The target is imidazoleglycerol-phosphate dehydratase from Rhodobacterales.

Target sequence: MKYLIAAACVAVAGAGMALAEPVVGTWKTEVDDGAYAHVAMSKCGAKICGKIAKAFDANGPIASENVGKQLVWDMEPAGDGSYGSGKIWQPSTGKVFKSKMSLNGNVLNVSGCVGPFCKKQTWTRVN

Starting nanobody, numbered sequentially along the chain: EVQLVESGGGLVQAGGSLRLSCVASGILVREQIMAWYRQPPGNERDWVATIFEDLVAYADSVKGRFTVSRDNAKNTLYLQMNSLEPEDTATYYCWDVFKDIWGQGTLVTVSS

Predicted complex (target, then binder):
């Protein structure tokens, strides 16, 4: 994920139920090719969505055309901190992969999958 | 910069064997979902095999004849091809699936 864009994280706030879903909040992605992002995770109906809220390199915040774009969507809570059936967008290639997540406290493991092959990233909570 | 370089192709008689290599730089092959594809003359690229960690999957047309392996110390992906058939004639490519990086390919010609 080389390039990330600043965005309007509009969708979010729909329900007073946002506090009941522990994955809601802002998450820091892994550093990839010298850059990382903050992703704003929120409820989108009964599912979970994530938008790129801010991008960074080693020197701090950077401009990115990807901010405001959906990175993760259609995630279905499966119970006990697990989320499945989602999608994840890879900005560097423009490709979309199947995605799943697992939440453990302030750590969110996010995977992109092709068939049975899944590669995991570890995101950490910002707030 | 990520680069993948295939080698080991050549001319072989039907029933023979070849081992292809894919040497990587800029990535560690043990950390990537890696694949082999092949492009028969005049055709599109066809999937051959995919490997990640302990999981390997093969196209039906090559199961039992082809084996994918890695040598992590050499950062190299291998494709062992046995019982070769004329239909296996193709340019063979390795691919880093998530980085979407292809090698330049190595030609395998299987004569009858």
């Amino acid at each position: 994920m080389k390039y990330l864009i600043a965005a309007a994280c509009v969708a979010v706030a729909g329900a007073g139920m946002a506090l009941a879903e522990p994955v809601v909040g802002t998450w820091k992605t892994e550093v990839d090719d010298g850059a990382y992002a903050h992703v704003a995770m929120s409820k989108c109906g009964a599912k979970i969505c994530g938008k790129i809220a801010k991008a960074f390199d080693a020197n701090g915040p950077i401009a990115s055309e990807n901010v405001g774009k959906q990175l993760v969507w259609d995630m279905e809570p499966a119970g006990d901190g697990s989320y499945g059936s989602g999608k994840i967008w890879q900005p560097s290639t423009g490709k979309v992969f199947k995605s799943k997540m697992s939440l453990n406290g302030n750590v969110l493991n996010v995977s992109g999958c092709v068939g049975p092959f899944c590669k995991k990233q570890t995101w950490t909570r910002v707030n | 910069e990520v680069q993948l370089v295939e080698s080991g192709g050549g001319l072989v008689q039907a029933g023979g064997s070849l081992r292809l290599s894919c040497v990587a730089s800029g990535i560690l092959v043990r950390e990537q979902i890696m694949a082999w594809y092949r492009q028969p003359p005049g055709n599109e690229r066809d999937w051959v095999a995919t490997i990640f960690e302990d999981l390997v999957a093969y196209a039906d047309s090559v199961k039992g004849r082809f084996t994918v392996s890695r040598d992590n110390a050499k950062n190299t992906l291998y494709l062992q091809m046995n019982s070769l058939e004329p239909e296996d004639t193709a340019t063979y490519y390795c691919w880093d699936v998530f980085k979407d990086i292809w090698g330049q390919g190595t030609l395998v010609t299987v004569s009858s």

Every structure and change in binding described here is predicted, not measured.

## Mutant 1: I51D

How would I51D, in CDR2, change the binder's engagement with the target?

Prediction: It weakens engagement greatly.

Binder I51 only grazes target F117, yet with aspartate there the binder cannot be placed reliably. So slight a contact hardly explains the loss. The isoleucine may instead support the nanobody's own fold, a role poorly suited to a charged side chain. The starting design remains the parent.

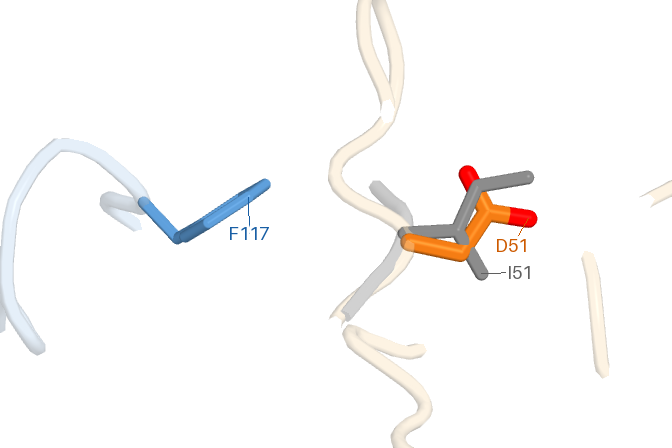
I51D near target F117, overlaid on the parent's pose, with the old side chain gray, the new one orange and the target blue. Here and below, any dashes link polar atoms that lie close in one sampled model; some don't hold up in repeat predictions, and the text doesn't count them.

## Mutant 2: T50I/L55W

Does T50I/L55W give the binder better affinity than the parent has?

Prediction: No, far poorer affinity.

In the parent's CDR2, T50 rests against target F117, and L55 against P116 and F117. The mutant has no dependable binding pose. Both swaps add hydrophobic bulk, which may crowd this patch, but neither can be blamed alone.

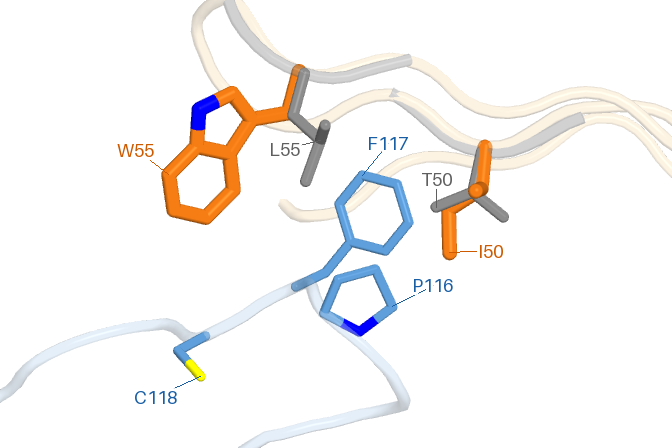
T50I/L55W overlaid on the parent's pose, beside target P116, F117 and C118.

## Mutant 3: F52W

What is the verdict on F52W: tighter, looser or the same binding?

Prediction: Much looser.

Binder F52, in CDR2, lies against target F117 and C118. Tryptophan keeps the aromatic character, but no convincing complex emerges. Its larger double ring probably needs more room than this spot offers.

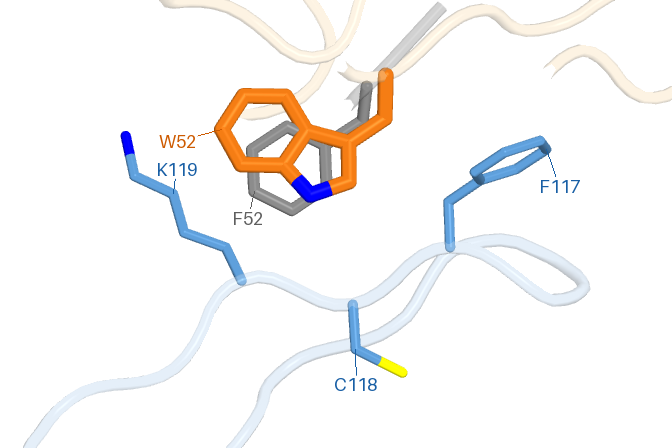
F52W beside target F117, C118 and K119.

## Mutant 4: F52E/L55F

Were the binder to carry F52E/L55F, how would it fare relative to the parent?

Prediction: Likely far worse.

Binder F52 and L55 together cover the target's nonpolar stretch from P116 to C118, and after the swaps the pose is uncertain. Burying a glutamate there could be costly, as could fitting a ring at position 55.

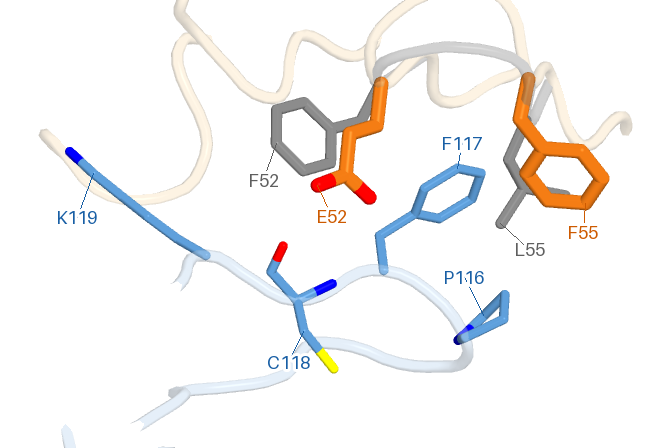
F52E/L55F with target residues P116 through K119.

## Mutant 5: Q32E/L55K/A57L

What would Q32E/L55K/A57L do to engagement with the target?

Prediction: It strengthens engagement.

In CDR1, Q32E turns a hydrogen bond with target K119 into a salt bridge. In CDR2, L57 reaches target P116 as well as F117, where alanine meets only F117. Binder K55 keeps both of leucine's contacts with that pair, presumably through its hydrocarbon stem, while binder I33 loses touch with target C118.

Charge pairing and fuller packing are both plausible contributors, though their shares cannot be separated. This mutant becomes the parent.

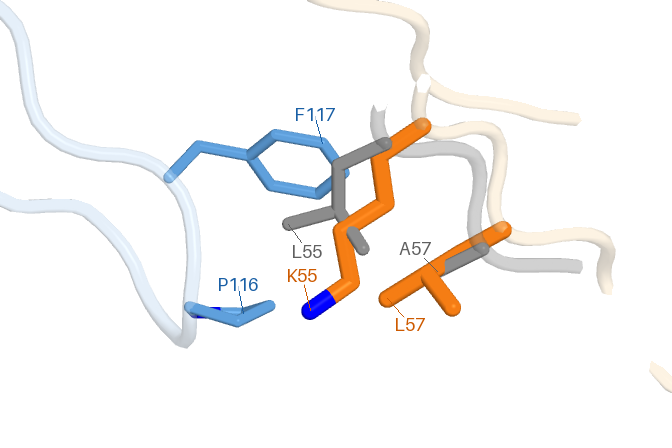
L55K and A57L beside target P116 and F117.

## Mutant 6: K55F/L57W

Does K55F/L57W improve on the new parent's affinity?

Prediction: No, affinity is much poorer.

Binder K55 and L57 both lean on target P116 and F117. With aromatic rings in their place, no reliable pose is found. Rings often pair well with proline and phenylalanine, so the trouble is more likely size and shape.

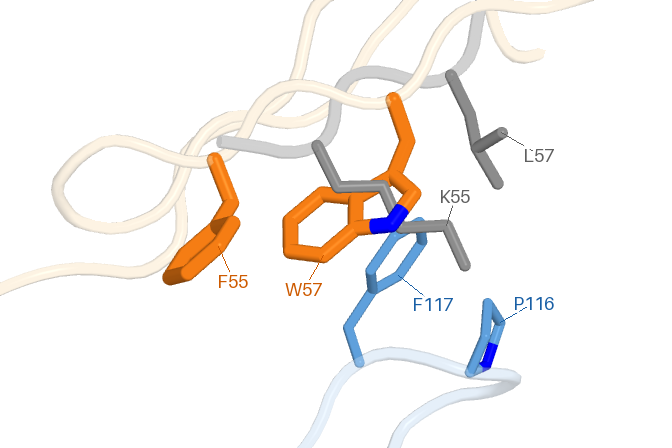
K55F/L57W next to target P116 and F117.

## Mutant 7: I33V/D100Y

Is binding tighter, looser or the same with I33V/D100Y?

Prediction: Tighter.

In CDR1, the smaller V33 keeps isoleucine's contact with target F117. In CDR3, D100 touches target T93 and forms a salt bridge with K95, whereas Y100 lies against target K95 and F97. Binder V97 also gains contact with target V114.

A tyrosine ring can cover both a lysine's stem and a neighboring aromatic, which may make up for the lost salt bridge, though this pair of swaps does not show which one helps. Both are carried forward in the new parent.

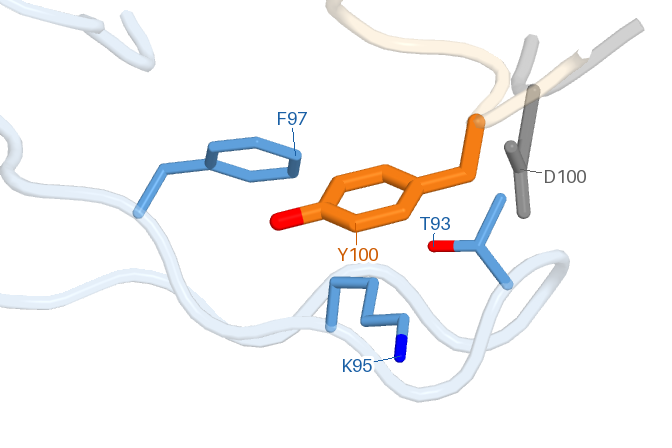
D100Y with target T93, K95 and F97.

## Mutant 8: F52W/F98I/Y100Q

How would a binder carrying F52W/F98I/Y100Q compare with the parent?

Prediction: Likely much worse.

Binder F98, in CDR3, nestles among target F97, G112, C113, V114 and K119, and makes a backbone hydrogen bond to Q90. The mutant removes this ring and that of binder Y100, and its placement becomes uncertain. Lost packing is a reasonable suspect, but F52W, beside target F117, is already damaging alone in mutant 3.

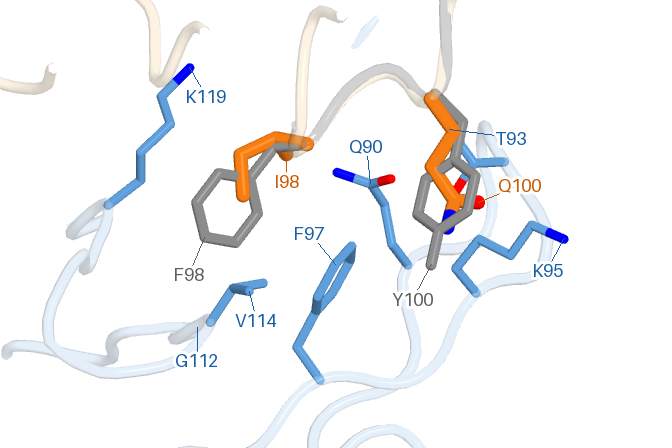
F98I and Y100Q overlaid on the parent's pose, among target residues including Q90, K95, F97 and V114.

## Mutant 9: I51V/L57E/K99Y

How would engagement change with I51V/L57E/K99Y?

Prediction: It weakens sharply.

Binder E57 only skims target F117, where leucine covers both P116 and F117, and binder V51 and K55 keep no steady contact with that ring. In CDR3, K99Y removes a positive charge near target K119 and adds contact with T93. Binder F98 gains target C118 but loses its hydrogen bond to Q90.

A carboxylate facing a nonpolar patch may outweigh any relief of repulsion, although no swap is isolated here.

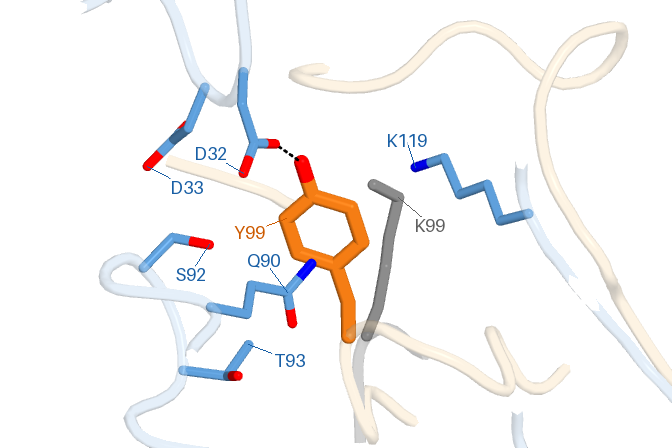
K99Y amid target residues including Q90, S92, T93 and K119.

## Mutant 10: V33I

Does V33I give better affinity than the parent has?

Prediction: No, poorer affinity.

Either side chain touches target F117, so the contacts do not explain the difference. Isoleucine's extra carbon may simply fit less comfortably. Because this undoes just one swap from mutant 7, it indicates that valine itself contributes.

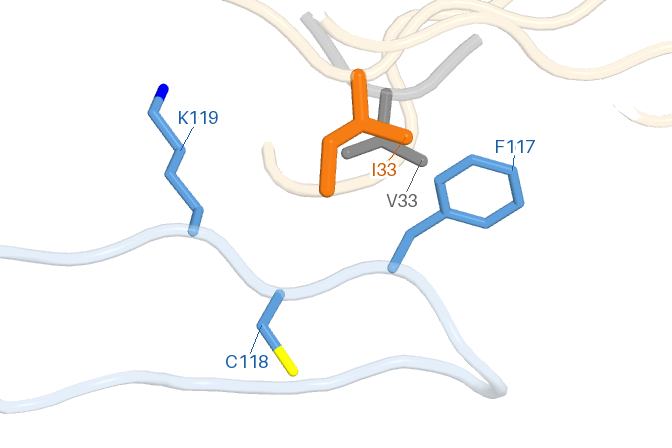
V33I near target F117, C118 and K119.

## Mutant 11: I51R/K99E/Y100N

Tighter, looser or the same: where does I51R/K99E/Y100N leave binding?

Prediction: Far looser.

Binder E99 might be expected to pair with target K119, but it only brushes Q90, S92 and T93. Binder N100 scarcely reaches target K95 and loses F97, while R51 makes no lasting target contact. Binder V33 and K55 also let go of target F117, and L57 of P116, although F98 picks up C118. The loss of packing is widespread and cannot be traced to one swap.

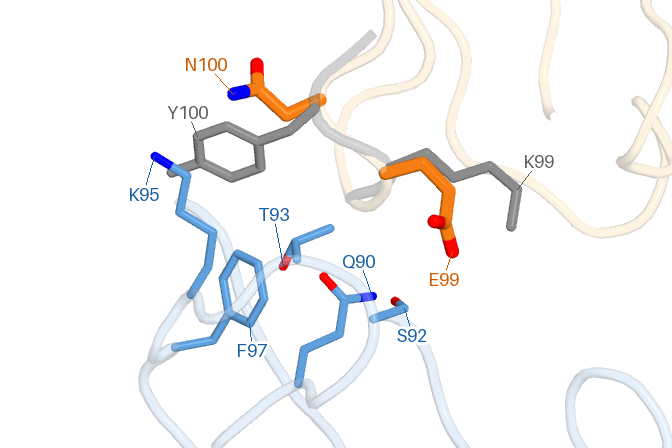
K99E and Y100N with target Q90, S92, T93, K95 and F97.

## Mutant 12: L57F/Y100S

Were the binder to carry L57F/Y100S, how would it fare against the target?

Prediction: Likely far worse than the parent.

Binder F57 keeps target F117 but not P116, and binder S100 keeps target K95 but not F97. Binder K55 comes away from F117, while F98 gains target F117 and C118 and loses its hydrogen bond to Q90. Enlarging one side chain while shrinking the other seems to shift how the binder sits.

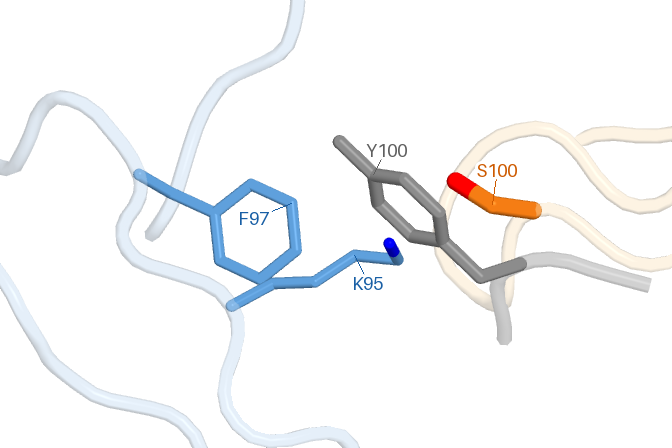
Y100S beside target K95 and F97.

## Mutant 13: F98L/K99Y/Y100K

How would F98L/K99Y/Y100K affect the binder's engagement?

Prediction: It weakens engagement severely.

These CDR3 swaps remove both rings that meet target F97, and no trustworthy pose remains. Leucine may fill the site of binder F98 poorly, and K100 could repel target K95. Any benefit from removing binder K99's charge near target K119 is hidden.

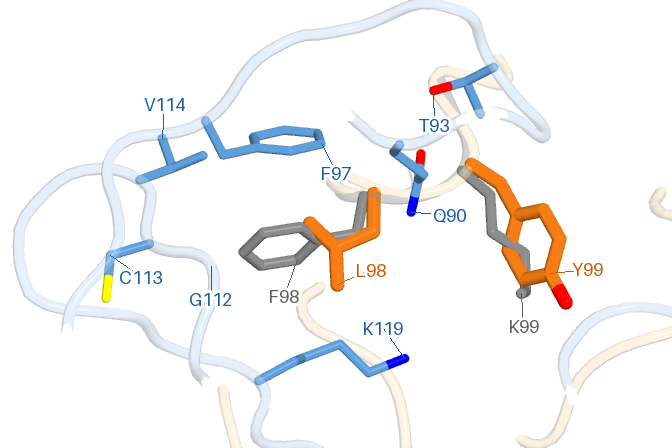
F98L and K99Y overlaid on the parent's pose, with target residues including T93, F97, V114 and K119.

## Mutant 14: V33I/K55L/Y100D

Does V33I/K55L/Y100D raise affinity above the parent's?

Prediction: No, it lowers affinity.

All three swaps restore starting residues. Binder I33 still meets target F117, L55 adds target P116, and D100 trades tyrosine's packing for the salt bridge with target K95. These contacts look reasonable, but V33I is unfavorable alone, so the effect of the other two remains unclear.

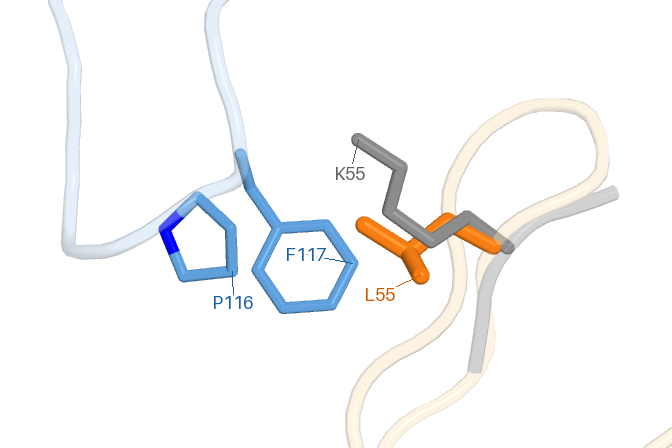
K55L beside target P116 and F117.

## Mutant 15: K55R

Does K55R make binding tighter, looser or the same?

Prediction: About the same.

Binder K55 touches target F117, and arginine reaches P116 too. Both have a long stem and a positive tip, which may make them interchangeable here. The added contact brings no clear gain, and the parent keeps lysine.

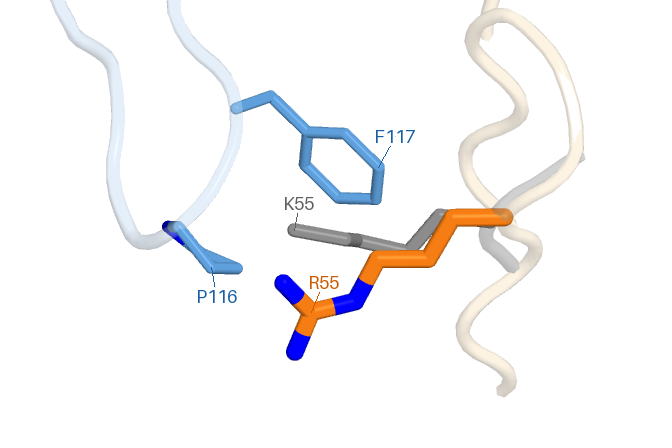
K55R alongside target P116 and F117.

## Mutant 16: L57F

With L57F alone, how would the binder fare relative to the parent?

Prediction: Likely much worse.

As in mutant 12, binder F57 meets target F117 but misses P116, binder K55 loses F117, and binder F98 gains target F117 and C118. These changes therefore do not require Y100S. A rigid ring probably sits less well here than leucine's compact, branched side chain.

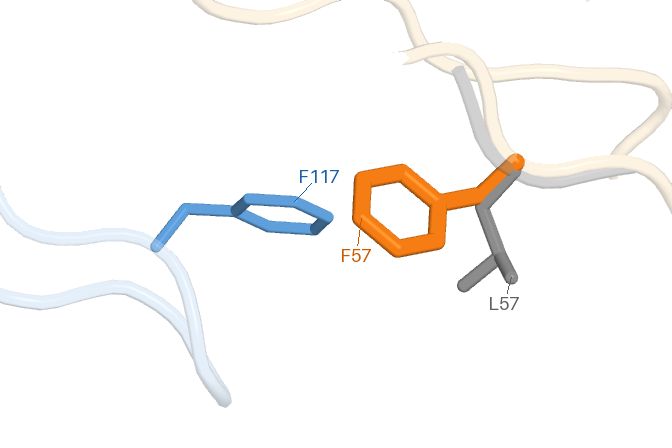
L57F beside target F117, with the parent overlaid on the mutant's pose.

## Mutant 17: F52G

How would F52G change engagement with the target?

Prediction: It strengthens engagement.

Binder F52 presses against target F117, which glycine hardly reaches. Binder F98 gains target C118 and keeps its hydrogen bond to Q90, while binder L57 loses target P116.

The contacts alone do not explain the gain, since the C118 contact also appears in unfavorable mutants. Removing the ring may relieve crowding or free the CDR2 backbone, consistent with the poor showing of the mutants carrying tryptophan or glutamate here. The swap is kept.

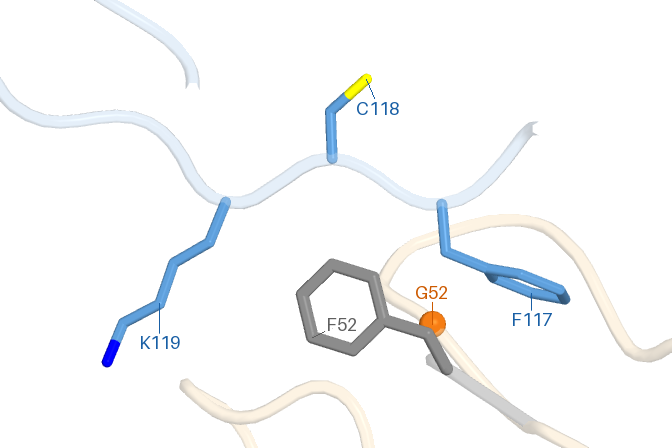
F52G with target F117, C118 and K119.

## What the predictions favor

The best design overall is mutant 17, which carries Q32E/I33V/F52G/L55K/A57L/D100Y and is predicted to bind far better than the start, in a confidently modelled complex.

Final sequence: EVQLVESGGGLVQAGGSLRLSCVASGILVREEVMAWYRQPPGNERDWVATIGEDKVLYADSVKGRFTVSRDNAKNTLYLQMNSLEPEDTATYYCWDVFKYIWGQGTLVTVSS

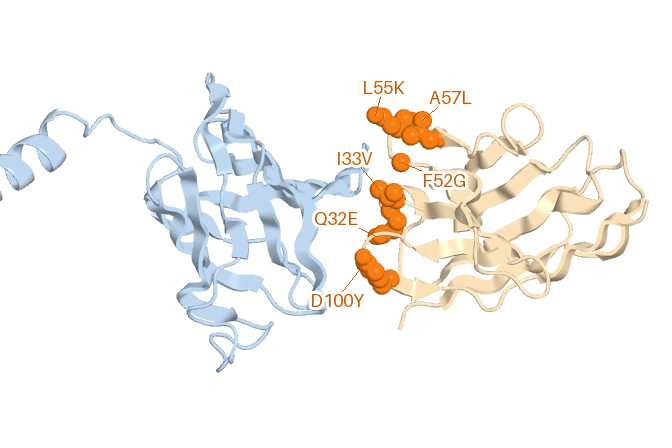
The whole final complex, with the target pale blue, the binder pale orange and side chains that differ from the start as orange spheres.

Around target F117, the predictions favor nonaromatic binder side chains: V33, T50, L57 and lysine or arginine at 55, with glycine at 52. Single swaps directly support valine over isoleucine at 33, glycine over phenylalanine at 52 and leucine over phenylalanine at 57.

In CDR3 they favor rings, although these positions change only in combination. Binder F98 sits among target F97, G112 to V114, C118 and K119, with a backbone hydrogen bond to Q90. Binder Y100 covers target K95 and F97, and binder V97 meets target V114. From CDR1, an acidic E32 complements target K119.

The predictions argue against adding bulk around target F117, placing acidic residues beside it, charging binder position 51 or stripping the CDR3 rings. Binder K99 remains close to the like charge of target K119, but every mutant replacing it, always alongside other swaps, is predicted to bind far worse, so removing that charge is no assured gain.